# A minibinder for a Bacillaceae glyoxalase-family protein

The site posed a problem of mixed chemistry. Leucine and valine side chains lay among charged and polar groups, next to exposed backbone, so a binder had to cover nonpolar surface without stranding hydrogen-bonding partners. The target was a glyoxalase/fosfomycin resistance/dioxygenase domain-containing protein from Bacillaceae, and the binder had 86 residues.

Target sequence: MRFHHLGLEVFSIDDSLSFYCGYLQFELEQVLLLGGEKIYFLTNGGLRLELVESKEAPNMHICFEVKEFPANLPADKEYHSYENGWESCFFNNGEGQLIELLKRN

Starting binder: GYKPEILFEFDGIELVQVGDQVASTPVEKGNLAFILKAKKENGKFKVKLIYEFEDSSYEEDKEVNSEDELKELFKESYEEYKKELQ

The predicted pose of the binder on its target:
């Protein structure tokens, strides 16, 4: 298990990209098109951000890459599968922090 | 500005520009991927092409002088990638 990204739901993708790429000089690493939504991965040093535009309450999550999902995840876990073959599991860690586990391939 | 814009689309893959940076939207499964990244500098594009195959990965660095050349480089490189997958 290793850190993969900090996920940010943002109200304005334009304003966020202006801030991170324009002002803070983040590199555009990748743009994914998943389920009709664009997902922007930005990097600066060892930090990877995932930006997704959302009009609802903006949220944050921390994502770790795994080879396999653990067996005893919290009861509120939600599994997702994506067109690119990625799978993820979201859950709350009991301290109000949203965690994603990402399985690629 | 930094509003993301689609430079062009080819075979379901978009080239998205954010400021002076460009990235393709790679939609591949497993270990397979084709990725174009570019940065606009001094009226030119500094391009990195990434080719992921089942057992290997290759990168190429290119430079093109216009958006039209970038489109042609993308199309040619992607078609070659698809051919090598067969």
């Amino acid at each position: 298990m290793r850190f993969h990204h900090l996920g940010l739901e943002v109200f304005s993708i334009d304003d966020s990209l202006s801030f991170y790429c324009g002002y803070l000089q983040f590199e555009l690493e990748q743009v994914l098109l998943l389920g009709g939504e664009k997902i922007y991965f930005l990097t600066n040093g060892g930090l990877r951000l995932e930006l997704v535009e959302s009009k609802e309450a903006p949220n944050m999550h921390i994502c770790f890459e795994v080879k396999e999902f653990p067996a005893n995840l919290p009861a509120d876990k939600e599994y997702h599968s994506y067109e690119n073959g990625w799978e993820s599991c979201f859950f709350n860690n009991g301290e109000g922090q949203l965690i994603e586990l990402l399985k690629r391939n | 500005g930094y509003k993301p814009e689609i430079l062009f689309e080819f075979d379901g893959i978009e080239l998205v520009q954010v400021g002076d940076q460009v990235a393709s939207t790679p939609v591949e499964k497993g270990n397979l991927a084709f990725i174009l990244k570019a940065k606009k500098e001094n009226g030119k594009f500094k391009v990195k092409l990434i080719y992921e195959f089942e057992d290997s990965s290759y990168e190429e660095d290119k430079e093109v002088n216009s958006e039209d050349e970038l489109k042609e480089l993308f199309k040619e490189s992607y078609e070659e990638y698809k051919k090598e997958l067969q």

Every structure and every gain, loss or tie described here was a computational estimate, not a measurement. Each variant was made from and compared with the best design so far, called the parent, and all mutations were in the binder.

At the start, binder Tyr2, Lys3 and Pro4 lay along a target helix spanning Ile13 to Gly22. The binder's strands met the target stretch from Phe26 to Leu32, and binder Glu14 and Lys37 formed salt bridges with target Lys38 and Glu27, respectively.

## The target helix and the rim of the site

With p.Lys3Met and p.Glu28Met in place, predicted binding stayed level. Met3 kept lysine's contact with target Asp14 and added a backbone hydrogen bond to it. Met28 rested on target Trp86, whereas glutamate had only grazed target Asn84. The new contacts brought no net benefit, and the starting design remained the parent.

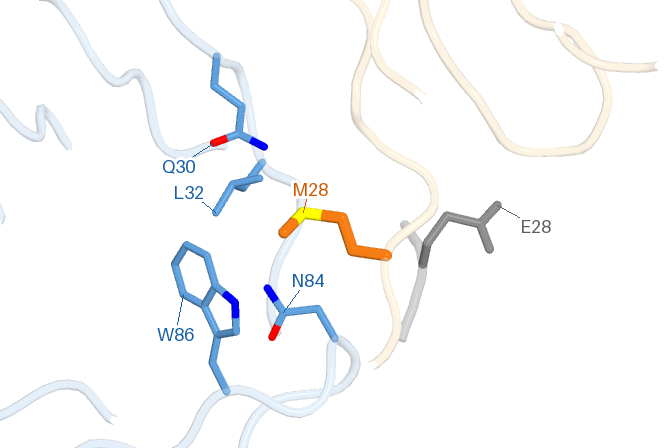
p.Glu28Met near target Gln30, Leu32, Asn84 and Trp86, with the old side chain gray, the new one orange and target residues blue. Dashes in these pictures mark polar contacts in a single prediction; the text follows the consensus of the predictions, so the two can differ.

The computed effect of p.Gly30Asp with p.Lys37Arg on binding was null. Asp30 brushed target Asn84, as glycine had, but no longer reached target Asn105. Arg37 stayed against target Glu29 without the salt bridge to Glu27, which suggested that this bridge was dispensable.

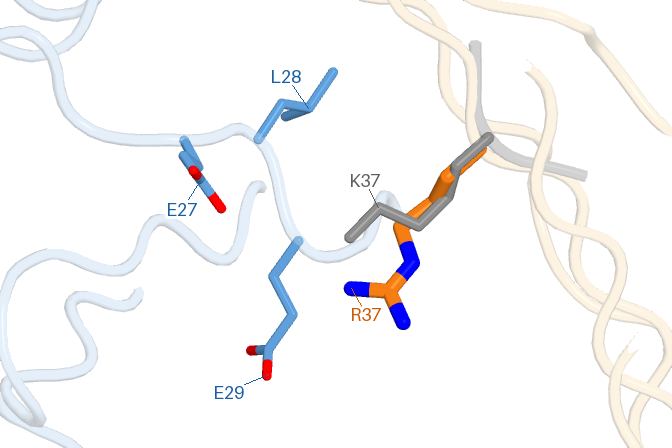
p.Lys37Arg beside target Glu27, Leu28 and Glu29.

The pair p.Tyr2Phe and p.Glu28Asp probably made no difference to modelled binding. Phenylalanine covered the same target residues as tyrosine, Leu17, Ser18, Cys21 and Gly22, so the hydroxyl appeared unnecessary. The shorter Asp28 settled more closely against target Asn84.

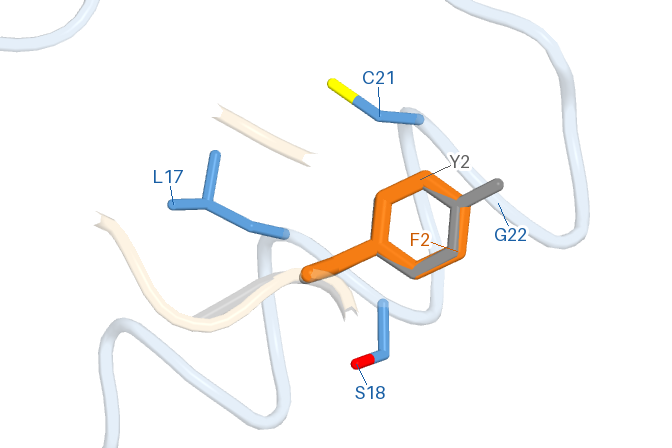
p.Tyr2Phe beside target Leu17, Ser18, Cys21 and Gly22.

The predicted effect of p.Tyr2Lys and p.Gln21Tyr on binding, judged against the parent, was a reduction. The variant could not be placed reliably on the target, so its contacts were unknown. It had given up both the ring on the helix and the glutamine that hydrogen-bonded to the backbone of target Phe26 and Leu28; either loss could have mattered.

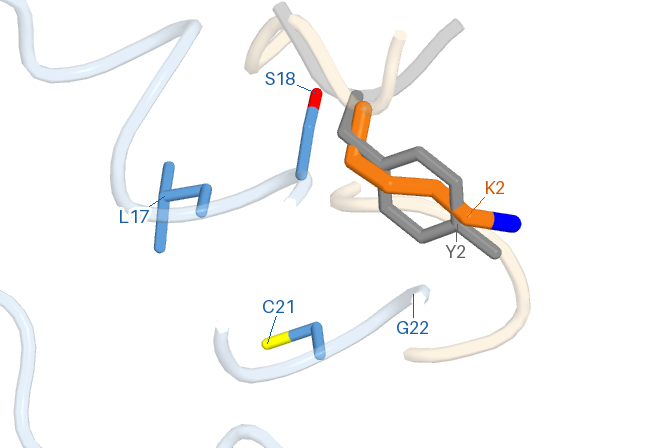
p.Tyr2Lys with target Leu17, Ser18, Cys21 and Gly22.

The effect of p.Ile6Trp and p.Glu28Gln on computed binding was neutral. Isoleucine had hardly reached target Lys38, while the larger Trp6 lay against Val31, Leu33 and Lys38. Binder Glu14 gained contact with target Leu33 but lost its salt bridge to Lys38, perhaps offsetting the extra burial. Gln28 only skimmed the target.

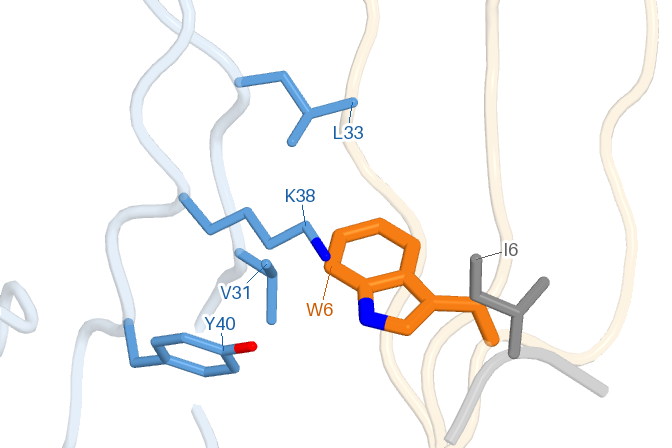
p.Ile6Trp among target Val31, Leu33, Lys38 and Tyr40.

With p.Tyr2Gln and p.Pro4Ile, predicted binding fell, and the model gave no dependable arrangement of the complex. In the parent, Pro4 had nestled against target Ile13, Leu17 and Tyr40. Losing its rigidity together with the nearby aromatic ring may have loosened this end of the binder.

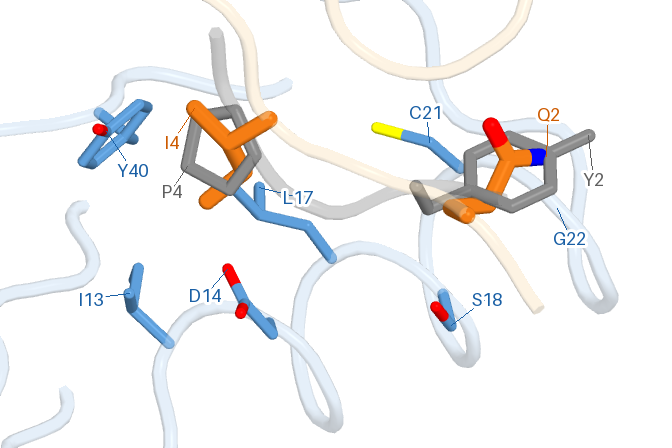
p.Tyr2Gln and p.Pro4Ile with target Ile13, Asp14, Leu17, Ser18, Cys21, Gly22 and Tyr40.

For p.Tyr2His with p.Glu28Lys, the estimated effect on binding was null. Histidine preserved the ring's helix contacts and added a hydrogen bond to the backbone of target Gly22. Lys28 brought a positive charge near target Arg104, and any gain from one mutation could have masked a cost from the other.

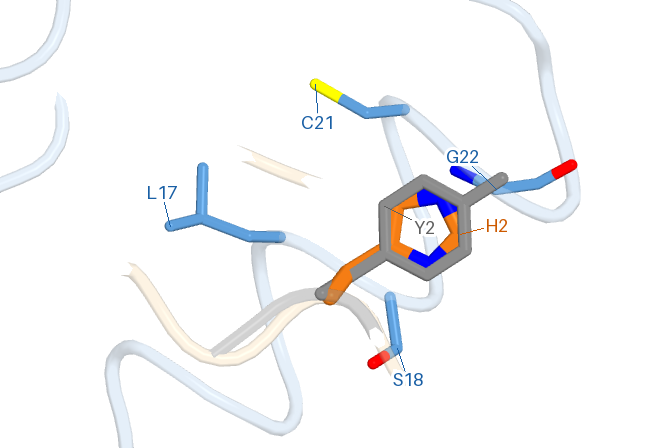
p.Tyr2His beside target Leu17, Ser18, Cys21 and Gly22.

## The helix and the neighboring target strand

Together, p.Tyr2Phe and p.Pro26Ser were predicted to improve binding greatly. Phe2 again matched tyrosine's contacts. Pro26 had leaned on target Gln30 and Leu32, whereas Ser26 made no lasting contact. Its neighbors changed, however: binder Ala23 and Thr25 now met target Gln30, with Thr25 hydrogen-bonding to it and giving up its packing against target Val31.

Since Phe2 had appeared in a neutral variant, a plausible reading was that removing proline's constraint let the strand seat better, although Ser26 was never tested alone. This variant became the parent.

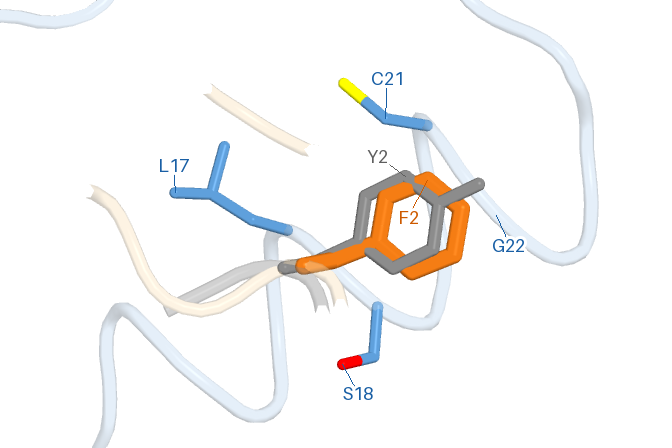
p.Tyr2Phe against target Leu17, Ser18, Cys21 and Gly22.

The modelled effect of p.Gln21Trp and p.Asn31Tyr on binding, relative to this parent, was a large reduction. Trp21 still touched target Glu27 and Leu28 but lacked glutamine's hydrogen bonds to the target backbone. Tyr31 lay against target Arg104, which asparagine had merely grazed. The strand pairing also slipped: binder Thr25 left target Gln30, and Ser26 took over its backbone hydrogen bond with target Val31.

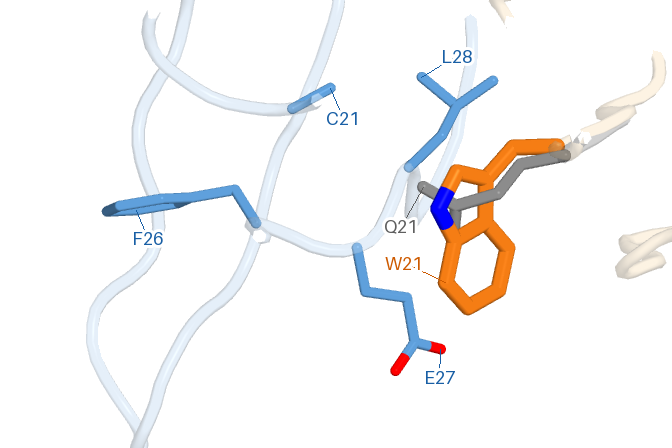
p.Gln21Trp beside target Cys21, Phe26, Glu27 and Leu28.

The effect of p.Phe2Lys and p.Glu14Lys on predicted binding was strongly negative, and the binder's position became uncertain. The first mutation removed the ring from the helix. The second reversed the charge that had paired with target Lys38, presumably turning attraction into repulsion.

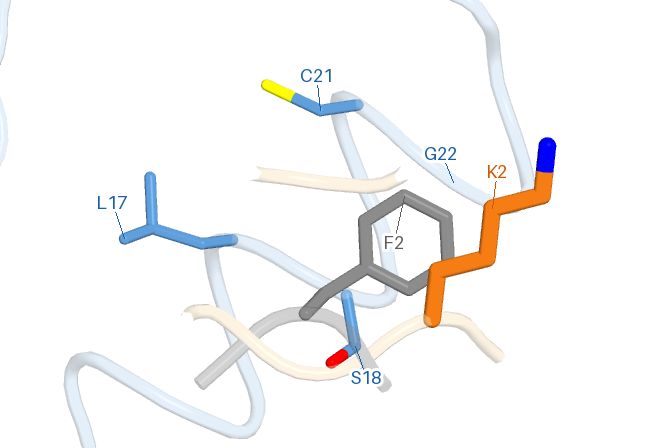
p.Phe2Lys with target Leu17, Ser18, Cys21 and Gly22.

With p.Gln21Trp and p.Lys37Arg, computed binding dropped. Trp21 again lacked the hydrogen bonds to the target backbone, and binder Thr25 again left target Gln30. Arg37 exchanged the salt bridge with target Glu27 for a hydrogen bond to the backbone of Glu29. Arginine had been tolerated earlier, so suspicion fell mainly on the tryptophan.

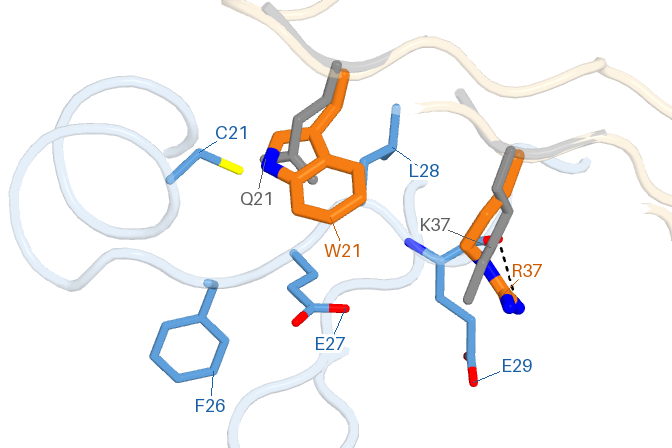
p.Gln21Trp and p.Lys37Arg with target Cys21, Phe26, Glu27, Leu28 and Glu29.

The estimate for p.Phe2Lys with p.Glu80Lys was very unfavorable for binding. Lys2 only brushed target Ser18, and binder Val18 and Ala23 lost contact with target Cys21 and Gln30, respectively. Position 80, in the binder's helix, had no stable target contact before or after. A flexible, charged side chain probably suited this uncharged patch poorly, though an indirect effect of Lys80 remained possible.

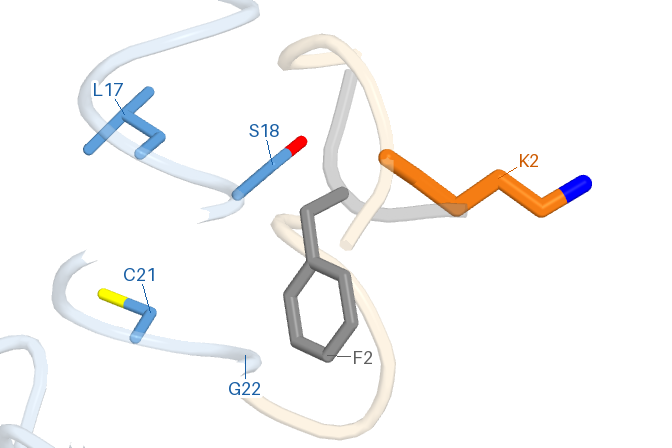
p.Phe2Lys near target Leu17, Ser18, Cys21 and Gly22.

The combination of p.Lys3Glu and p.Glu28Lys probably impaired binding severely, according to the model. Each set like charges together: Glu3 beside target Asp14, where lysine had been complementary, and Lys28 near target Arg104. Binder Ala23 and Thr25 also came off target Gln30. Lys28 had occurred in a neutral variant, which pointed toward Glu3 or the combination, but the parent had since changed.

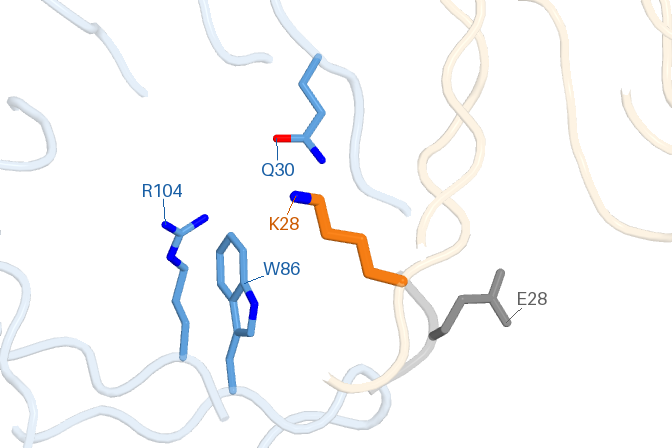
p.Glu28Lys near target Gln30, Trp86 and Arg104.

Against the parent, p.Phe2Leu and p.Thr25Asn gave a large reduction in predicted binding. Leu2 kept target Leu17 and Ser18 and gained backbone hydrogen bonds, but no longer covered Cys21 or Gly22. Asn25 lost threonine's contacts with target Gln30, and the backbone bond to target Val31 passed to binder Ser24. Threonine's branched side chain favors strands, so its loss may have unsettled the pairing.

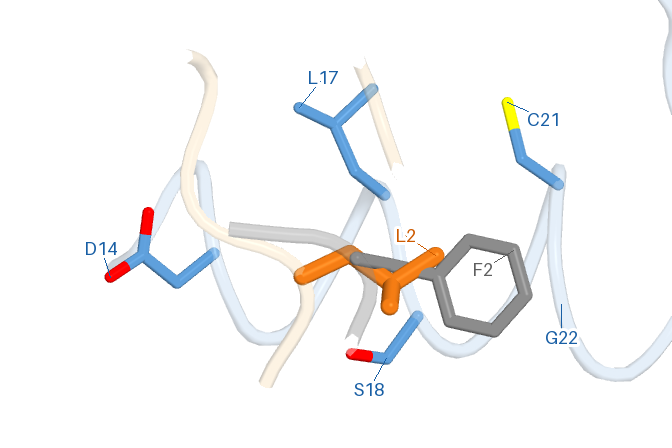
p.Phe2Leu beside target Asp14, Leu17, Ser18, Cys21 and Gly22.

The computed effect of p.Phe2His and p.Lys29Arg on binding was negative. His2 retained the helix contacts and again bonded to the backbone of target Gly22, while Arg29, like lysine, stayed at the fringe near target Asn84. These local contacts did not explain the decline, although binder Ala23 and Thr25 once more lost target Gln30.

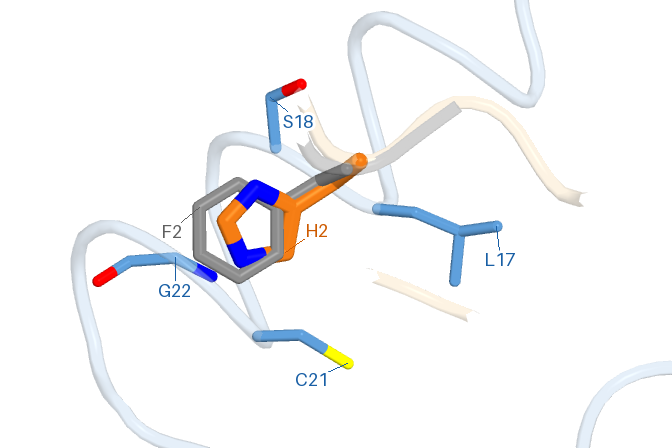
p.Phe2His against target Leu17, Ser18, Cys21 and Gly22.

## The binder loop and the surrounding contacts

With p.Asn31Tyr and p.Leu32Asn in place, predicted binding rose. Where asparagine had scarcely reached target Arg104, Tyr31 lay against Arg104 and Glu65 and hydrogen-bonded to Glu65, a setting suited to a ring with a polar tip. Position 32 had no persistent target contact in either form. The backbone hydrogen bond to target Asn84 moved from binder Gly30 to Glu28, and binder Thr25 lost its hydrogen bond to target Gln30.

Tyr31 offered the more direct explanation, but it had earlier accompanied Trp21 in a much poorer variant, and Asn32 may have helped shape the loop. Both mutations passed into the new parent.

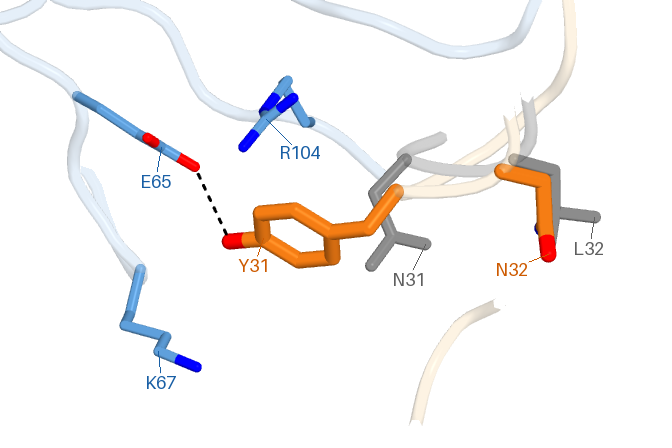
p.Asn31Tyr and p.Leu32Asn near target Glu65, Lys67 and Arg104.

For p.Lys3Asn with p.Gln21Met, the modelled effect on binding was strongly unfavorable. Asn3 still touched target Asp14 but had no complementary charge. Met21 added contact with target Cys21, yet its side chain could not hydrogen-bond to the backbone of target Phe26 and Leu28. Binder Ala23 and Thr25 also withdrew from target Gln30.

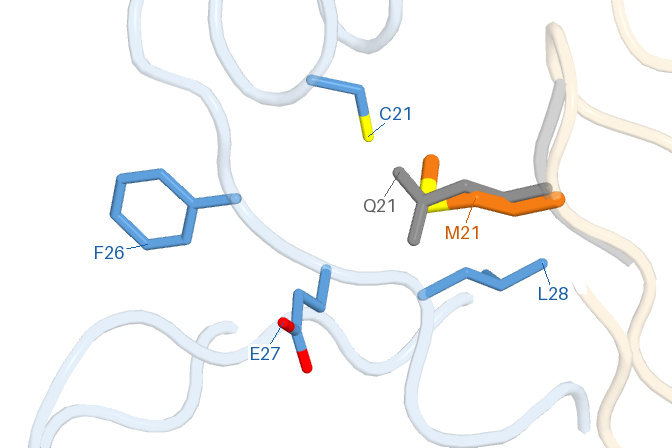
p.Gln21Met beside target Cys21, Phe26, Glu27 and Leu28.

The pair p.Ile6Val and p.Glu28Thr was predicted to impair binding greatly. Val6 remained at the edge of target Lys38, and Thr28 hydrogen-bonded to target Asn84 in place of glutamate's backbone bond. These modest changes did not account for so large a loss. Elsewhere, binder Val16 lost target Val31, and Ala23 and Thr25 lost target Gln30.

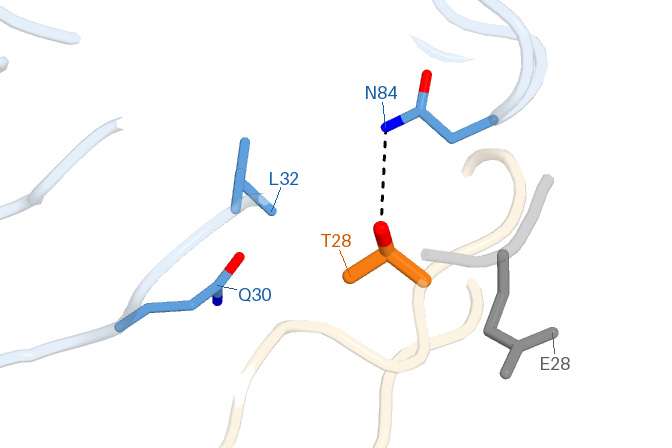
p.Glu28Thr near target Gln30, Leu32 and Asn84.

Judged against the parent, the expected effect of p.Phe2Asn and p.Ile35Thr on binding was neutral. Asn2 gave up most of the ring's contacts, retaining target Ser18 and adding a backbone hydrogen bond to it. Thr35, like isoleucine, only skirted target Glu29 and Gln30, and binder Thr25 lost a hydrogen bond to the backbone of target Val31. A ring at position 2 thus appeared dispensable in this setting, and the parent was retained.

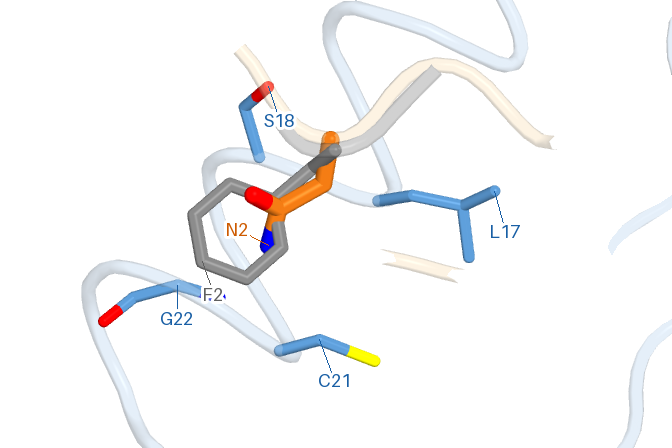
p.Phe2Asn beside target Leu17, Ser18, Cys21 and Gly22.

## What the predictions favored

The best design carried p.Tyr2Phe, p.Pro26Ser, p.Asn31Tyr and p.Leu32Asn. It was predicted to bind far better than the start, with a confidently modelled interface.

Best design: GFKPEILFEFDGIELVQVGDQVASTSVEKGYNAFILKAKKENGKFKVKLIYEFEDSSYEEDKEVNSEDELKELFKESYEEYKKELQ

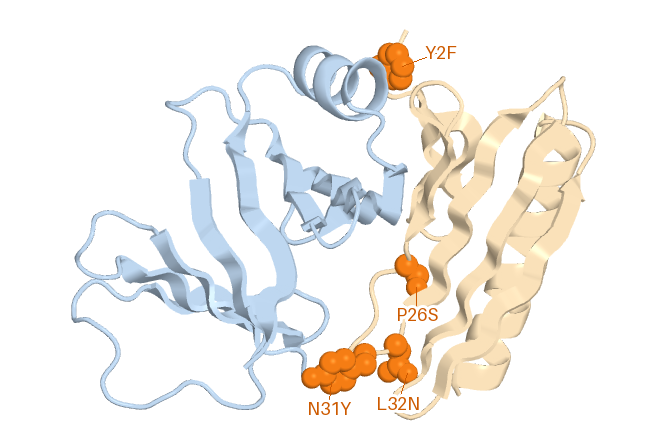
The whole final complex, with the target pale blue, the binder pale orange and the side chains that differ from the start as orange spheres.

Along the target strand, the predictions favored binder Gln21, whose amide bonded to the backbone of target Phe26 and Leu28; every variant with an aromatic residue or methionine there fared worse. They also favored Ala23 and Thr25 against target Gln30, with Thr25 paired to the backbone of target Val31 and followed by serine in place of proline. Loss of these Gln30 contacts repeatedly accompanied weaker predicted binding.

On the target helix, the preferred arrangement was binder Phe2 over Leu17 to Gly22, Lys3 beside Asp14 and Pro4 against Leu17 and Tyr40, with binder Val18 adding nonpolar cover. Asparagine at position 2 was tolerated in one variant, histidine gave mixed results, and lysine appeared only in poorer ones. At the rim, the models favored binder Tyr31 against target Glu65 and Arg104, together with Asn32, and retained the acidic binder Glu14 opposite target Lys38.

Because mutations came in pairs, these preferences remained inferences. The changes to avoid, on this evidence, were lysine at position 2, like charges facing target Asp14 or Lys38, and added bulk that cost hydrogen bonds to the target's backbone.